# A nanobody against an AraC/XylS-type helix-turn-helix protein

The target is an HTH araC/xylS-type domain-containing protein from Pseudomonadota.

Target sequence: MSESTLYHSFRQVTRMSPLQYQKKLRLLEARRLMLAEGLDAATASYRVGYESPSHFSREYSRMFGAPPRADVTQLRGVAAVSATA

Starting nanobody, numbered sequentially like the target: QVQLVETGGGLVQAGGSLRLSCAASGSTFSIYNMGWFRQAPGKEREFVATIFVRNDSTYYADSVKGRFTISRDNGKNMVYLQMHSLKPEDTAIYYCAARQLLGVSLLDFQSYWGQGTQVTVSS

Co-folded model of the target and the binder:
């Protein structure tokens, strides 16, 4: 079985390349670190393997639709409302 | 699936104003955070503004804060970007974007982009 065939099968199932998938995993973990463990964006970026917090912020924004601080602030607001219910 | 179409781009002189519109169709508008991104030649697409679906709170990139206003009309499934005090460095293709607020699963990579609208600011 060729590596090209494996690559095409991966894209059929996931709708993305393996590299894009790895990037999304890193960004999801960074988000979890900020929400669950209270890390700031720069620290979370380094923990998931970015060399530059600004590069991390750009990729994060493209994936989640807002910069890390804005996204996390909104999500903490939603969690607080749910907790009082 | 959501489909996004931007309109309102054009050529404007520095200091001028422009309003971009984004029409959303094909899915429930009320579950997405909406935003604007832009891409200048030779640069990566960068965040401009977002409006959150649950409370209409807004966030802006520092470079546009105080000059741009994002808003939306849920009844018409429209998002707007009102731009004032435009500068040549605002020249870019502007993209409307939709993202789910609570997309945390590995299969939750659904990002929706429009085709973009060109804004050109001349001096």
């Amino acid at each position: 079985m060729s590596e090209s065939t494996l690559y095409h099968s991966f894209r059929q199932v996931t709708r993305m390349s393996p590299l894009q998938y790895q990037k999304k995993l890193r960004l999801l973990e960074a988000r979890r670190l900020m929400l669950a463990e209270g890390l700031d964006a720069a620290t979370a970026s380094y923990r998931v393997g970015y060399e530059s917090p600004s590069h991390f912020s750009r990729e994060y924004s493209r994936m989640f639709g807002a910069p890390p601080r804005a996204d996390v602030t909104q999500l903490r607001g939603v969690a607080a409302v749910s907790a009082t219910a | 699936q959501v489909q996004l179409v931007e309109t309102g781009g054009g050529l404007v002189q520095a200091g001028g104003s422009l309003r971009l519109s984004c029409a959303a169709s094909g899915s429930t508008f009320s579950i997405y955070n909406m935003g604007w991104f832009r891409q200048a030649p030779g640069k990566e697409r960068e965040f401009v503004a977002t409006i959150f679906v649950r409370n209409d709170s807004t966030y802006y990139a520092d470079s546009v804060k105080g000059r741009f206003t994002i808003s939306r009309d849920n009844g018409k499934n429209m998002v707007y970007l009102q731009m004032h005090s435009l500068k040549p460095e605002d020249t870019a293709i502007y993209y409307c974007a939709a993202r789910q607020l609570l997309g945390v699963s590995l299969l939750d990579f659904q990002s929706y982009w429009g085709q973009g609208t060109q804004v050109t600011v001349s001096s």

All structures and binding effects described here are inferred by computation, not observed in experiments.

## Variant 1

Two mutations enter the nanobody's CDR3 loop: glutamine 100 to arginine and leucine 106 to glycine. Gln100 has no lasting target contact, while Leu106 rests against target Leu28. The variant is predicted to bind far worse than the starting design, which remains the working design. No reliable complex emerges. Glycine removes a hydrophobic contact and loosens the loop, but the added charge could also be responsible.

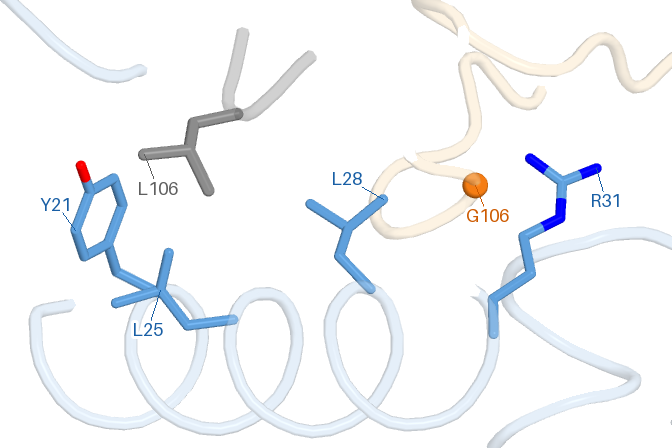
Leucine 106 to glycine, overlaid on the earlier pose near target Leu28, with the old side chain gray, the new one orange and target residues blue. Only one of the repeated predictions is pictured each time, with dashes for its possible hydrogen bonds; the text counts only contacts that most of the models share.

## Variant 2

Also in CDR3, arginine 99 to phenylalanine accompanies valine 104 to leucine. Arg99 hydrogen-bonds to the backbone of target Arg62 and Met63 and lies against Phe64 and Gly65; Val104 has no steady partner. The predicted consequence is greatly weakened binding, with no dependable pose. A rigid ring without hydrogen-bond donors may fit poorly here, although the two mutations cannot be separated.

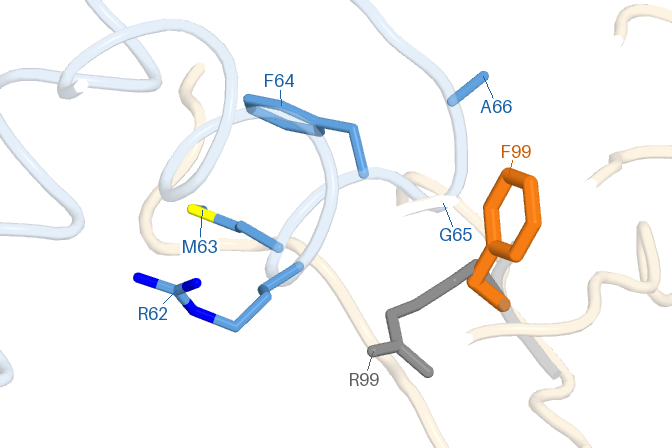
Arginine 99 to phenylalanine, overlaid on the earlier pose beside target Arg62 through Ala66.

## Variant 3

The mutation is phenylalanine 109 to valine, at a CDR3 residue that leans on target Met63. Modelled target engagement falls far below that of the working design, and the nanobody finds no convincing placement. Valine is also hydrophobic, but probably too short to cover the same surface.

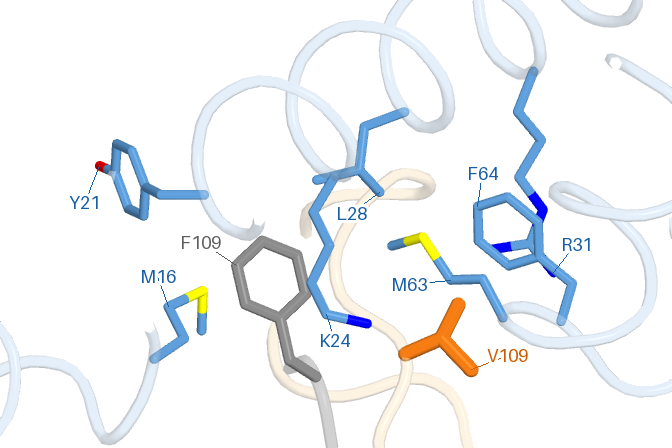
Phenylalanine 109 to valine, overlaid on the earlier pose among target Leu28, Met63 and Phe64.

## Variant 4

Tyrosine 59 to leucine in CDR2 is paired with leucine 102 to isoleucine in CDR3. Tyr59 covers target Ala70, and Leu102 makes no regular contact. In the model, the pair appears to impair binding severely, leaving the pose uncertain. Losing the flat ring over Ala70 is one possible cause; altered CDR3 shape is another.

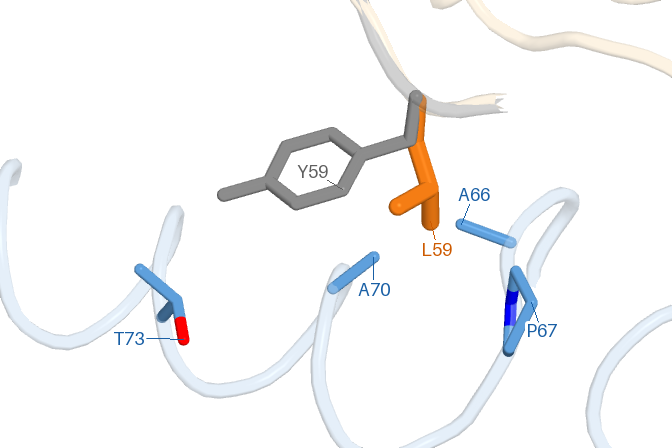
Tyrosine 59 to leucine, overlaid on the earlier pose near target Pro67 and Ala70.

## Variant 5

Arginine 99 to serine is tested alone, replacing the side chain that reaches along target Arg62 through Gly65. This variant is dropped, as it is predicted to bind worse. No trustworthy complex forms, plausibly because serine offers neither arginine's reach nor much surface for packing.

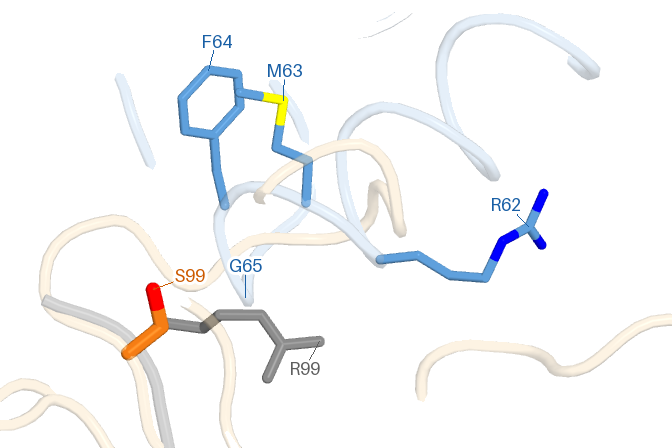
Arginine 99 to serine, overlaid on the earlier pose beside target Arg62 through Gly65.

## Variant 6

Arginine 99 to threonine comes with leucine 107 to asparagine. Arg99 lies along target Arg62 through Gly65, whereas Leu107, also in CDR3, has no stable contact. The predicted verdict on binding is favorable, and both mutations enter the working design.

Thr99 gives up arginine's hydrogen bonds but stays against target Phe64 and Gly65, and Asn107 hydrogen-bonds to the backbone of target Thr14. Nanobody Phe52 gains target Ala66, while Leu106 meets target Tyr21 and forms a backbone hydrogen bond with Lys24. CDR3 seems to settle differently, though neither mutation can take sole credit.

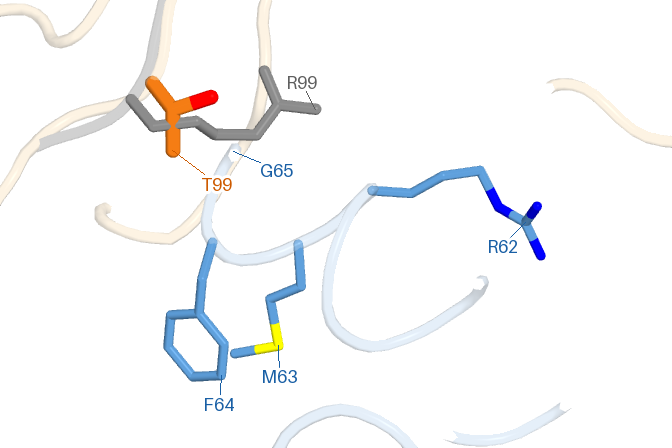
Arginine 99 to threonine, beside target Arg62 through Gly65.

## Variant 7

CDR2 receives phenylalanine 52 to isoleucine and arginine 54 to lysine. Phe52 touches target Ala66 and Gln74, and Arg54 lies against target Val78. The variant is expected to be a far worse binder than the working design, and its position on the target is unresolved. Lysine retains the charge, so the lost ring is the likelier cause.

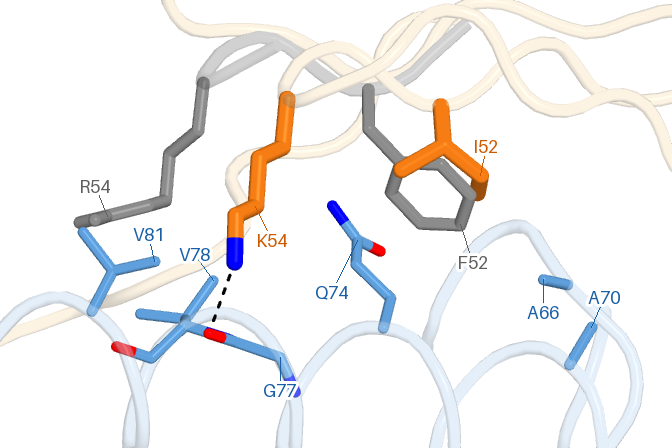
Phenylalanine 52 to isoleucine and arginine 54 to lysine, near target Ala66, Gln74 and Val78.

## Variant 8

Threonine 99 to serine removes one methyl group from the residue contacting target Phe64 and Gly65. The computed consequence is much weaker binding, without a credible pose. Since the hydroxyl remains, threonine's branched shape probably matters, through packing or by restraining the base of CDR3.

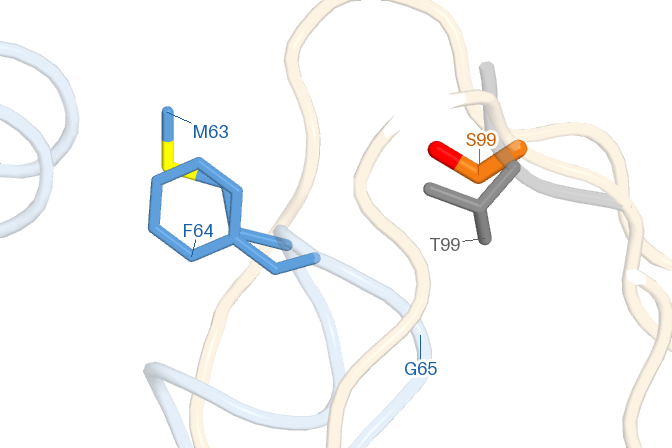
Threonine 99 to serine, overlaid on the earlier pose beside target Met63, Phe64 and Gly65.

## Variant 9

Threonine 99 to serine is now combined with glutamine 110 to isoleucine in CDR3. Thr99 sits against target Phe64 and Gly65, while Gln110 only grazes target Lys24. Predicted engagement is greatly reduced relative to the working design, with no settled complex. Serine alone does as much, and isoleucine evidently fails to compensate.

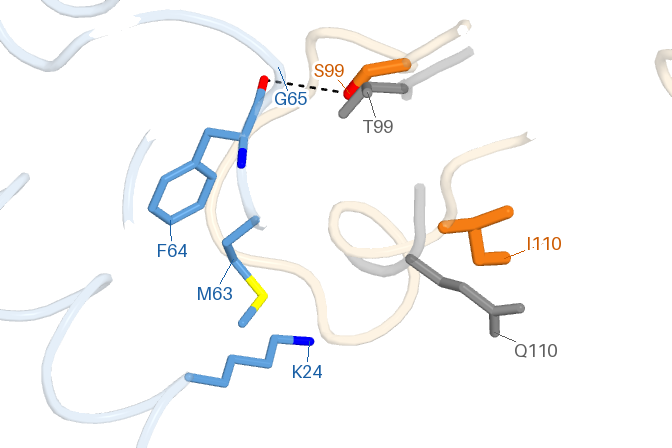
Threonine 99 to serine and glutamine 110 to isoleucine, near target Lys24, Phe64 and Gly65.

## Variant 10

This variant joins leucine 106 to glycine with phenylalanine 109 to valine. Leu106 now touches target Tyr21, Lys24 and Leu25, and Phe109 touches target Leu28, Met63 and Phe64; both make backbone hydrogen bonds with Lys24. As modelled, the mutations sharply impair binding, and no reliable pose remains. Shrinking both side chains probably strips away much of CDR3's hydrophobic contact.

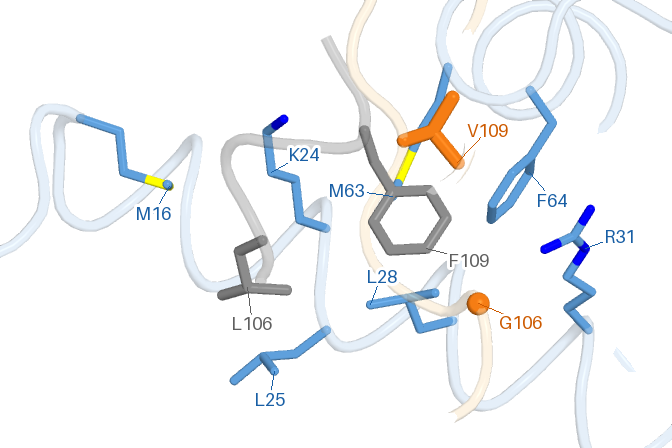
Leucine 106 to glycine and phenylalanine 109 to valine, overlaid on the earlier pose near target Lys24, Leu28 and Met63.

## Variant 11

Phenylalanine 52 to leucine accompanies phenylalanine 109 to aspartate. The first ring contacts target Ala66 and Gln74, the second target Leu28, Met63 and Phe64. The variant is set aside, with far worse predicted binding and no clear docking arrangement. Burying a carboxylate among nonpolar residues should be costly, and the change at 52 may contribute.

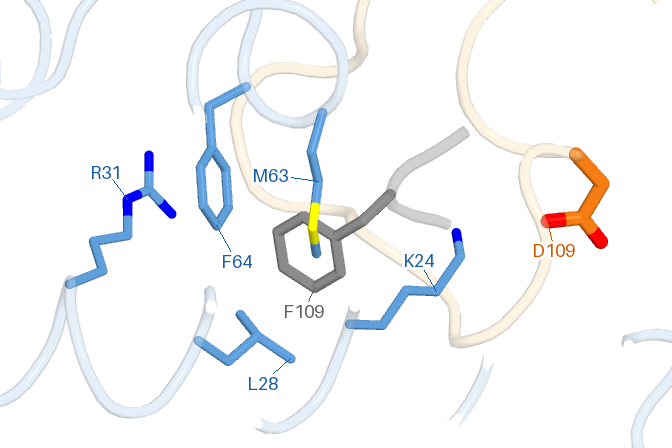
Phenylalanine 109 to aspartate, overlaid on the earlier pose among target Leu28, Met63 and Phe64.

## Variant 12

Leucine 106 to glycine is paired with asparagine 107 to leucine. Leu106 lies along target Tyr21, Lys24 and Leu25, and Asn107 bonds to the backbone of target Thr14. The computed verdict on binding is strongly unfavorable, and the pose is undetermined. Every variant with Gly106 has fared badly, which casts suspicion on it, but it is never tested alone.

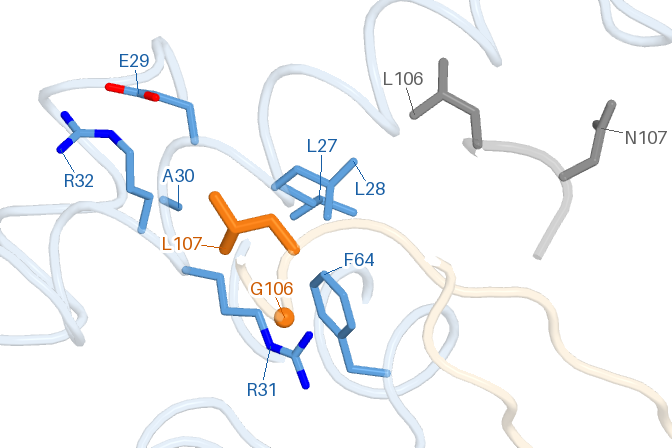
Leucine 106 to glycine and asparagine 107 to leucine, overlaid on the earlier pose near target Leu28, Arg31 and Arg32.

## Variant 13

The mutation is phenylalanine 29 to serine, at a CDR1 residue with no sustained target contact. The variant is predicted to be a far better binder and becomes the working design.

Ser29 makes no steady contact either, but the pose shifts. Nanobody Tyr32 now hydrogen-bonds to the side chain and backbone of target Asp71 and rests against Gln74. Nanobody Phe47 loses target Ala66, and Thr99 loses its packing against target Phe64 and Gly65. The effect seems indirect: removing a bulky ring may let CDR1 rearrange.

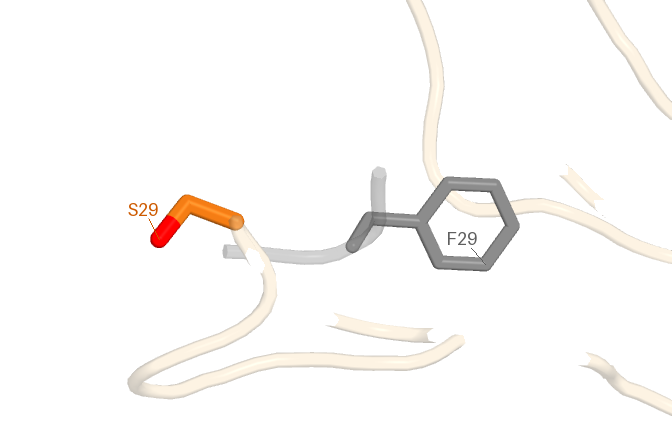
Phenylalanine 29 to serine, with the old binder overlaid on the new pose and no target residue near enough to draw.

## Variant 14

Arginine 54 to lysine is tested alone. Arg54 now hydrogen-bonds to target Gln74 and touches Gly77 and Val78. Binding is predicted to be preserved, and the working design keeps arginine. Lys54 retains only the Val78 contact, so the other two appear dispensable. This also points toward position 52 as the problem in variant 7, although the pose has since changed.

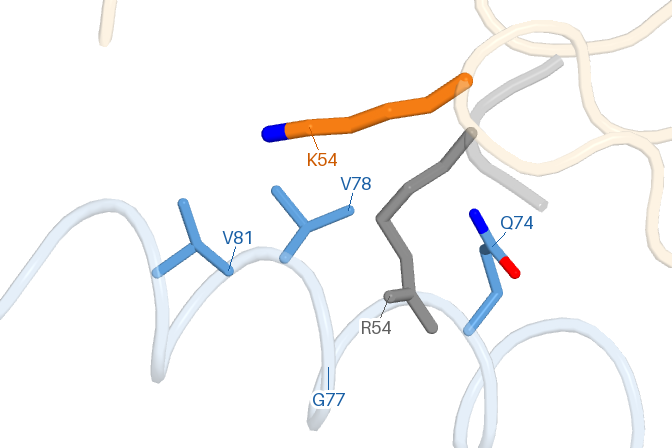
Arginine 54 to lysine, near target Gln74, Gly77 and Val78.

## Variant 15

Tyrosine 32 to glutamate replaces the CDR1 residue that bonds to target Asp71 and lies against Gln74 and Leu75. Modelled engagement is comparable to that of the working design, which retains tyrosine.

Glu32 puts a like charge near target Asp71. Nanobody Tyr59 gains a hydrogen bond to target Gln74, while Thr50, Phe52 and Arg54 lose contacts with target Gly65, Ala70 and Gly77, respectively. These contacts do not explain the tolerance, which suggests that Tyr32 alone does not account for the gain in variant 13.

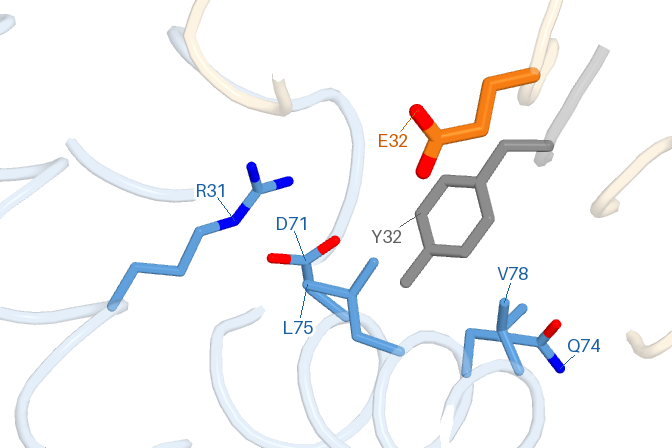
Tyrosine 32 to glutamate, near target Asp71, Gln74 and Leu75.

## Variant 16

Asparagine 107 to leucine restores the starting residue at a position that now touches target Leu28. In the model, binding appears essentially unaffected, and asparagine stays. Leu107 keeps the Leu28 contact. Nanobody Asn33 trades packing against target Gly65 for a hydrogen bond to its backbone, while Thr50 loses one. In this pose, position 107 seems not to need a polar group.

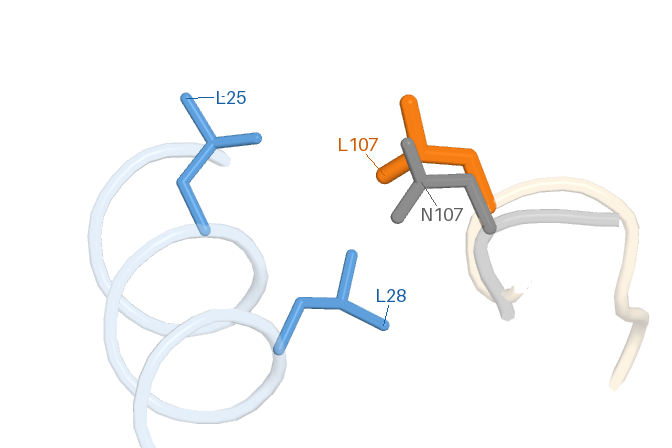
Asparagine 107 to leucine, near target Leu25 and Leu28.

## Variant 17

Phenylalanine 52 to asparagine replaces the ring spanning target Ala66, Ala70 and Gln74. The variant is rejected, being predicted to bind far worse. Asn52 keeps only Gln74. Nanobody Asn33 gains a hydrogen bond to that residue but loses one to the backbone of target Phe64, and Tyr32 loses its contacts with Gln74 and the Asp71 backbone. A small polar side chain probably cannot cover the two alanines as a broad ring does.

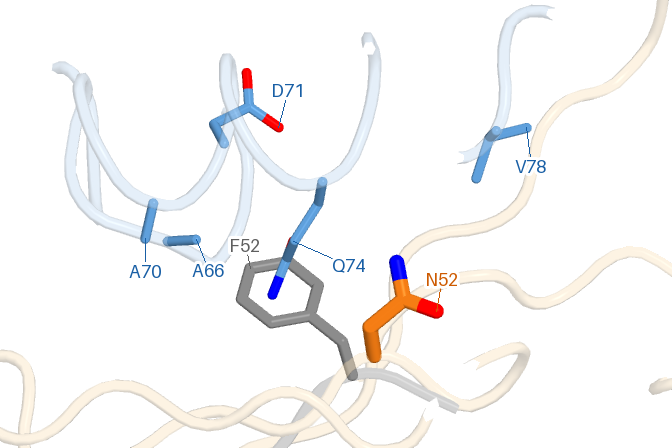
Phenylalanine 52 to asparagine, near target Ala66, Ala70 and Gln74.

## The final design and what the target favors

The best design is variant 13, carrying phenylalanine 29 to serine, arginine 99 to threonine and leucine 107 to asparagine. It is predicted to bind far better than the start, with moderate confidence in the interface.

Final sequence: QVQLVETGGGLVQAGGSLRLSCAASGSTSSIYNMGWFRQAPGKEREFVATIFVRNDSTYYADSVKGRFTISRDNGKNMVYLQMHSLKPEDTAIYYCAATQLLGVSLNDFQSYWGQGTQVTVSS

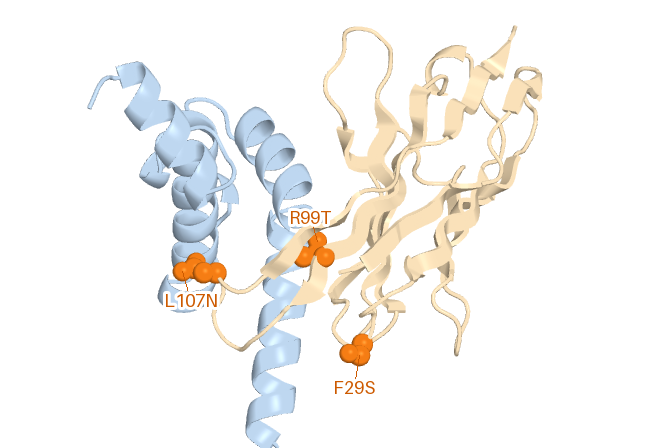
The whole final complex, with the target pale blue, the binder pale orange and side chains that differ from the start as orange spheres.

The predictions favor aromatic rings at two nanobody positions: Phe52 across target Ala66, Ala70 and Gln74, and Phe109 against target Lys24, Leu28, Met63 and Phe64. They also favor serine over phenylalanine at 29, and threonine over serine at 99, where Thr99 finally hydrogen-bonds to the backbone of target Phe64. Leu106, now against target Arg31 and Arg32, and Tyr59, over target Ala70, look worth keeping, though both were changed only in pairs.

The nanobody framework supplies further contacts that no mutation tests. Glu44 forms salt bridges with target Arg58 and Arg62, while Phe37, Phe47 and Trp113 gather around target Ser61, Arg62, Gly65 and Pro67.

Positions 32, 54 and 107 each tolerate the substitution tried in the final pose. The predictions argue against smaller or polar replacements for Phe52 and Phe109, against serine at 99 and, less certainly, against glycine at 106.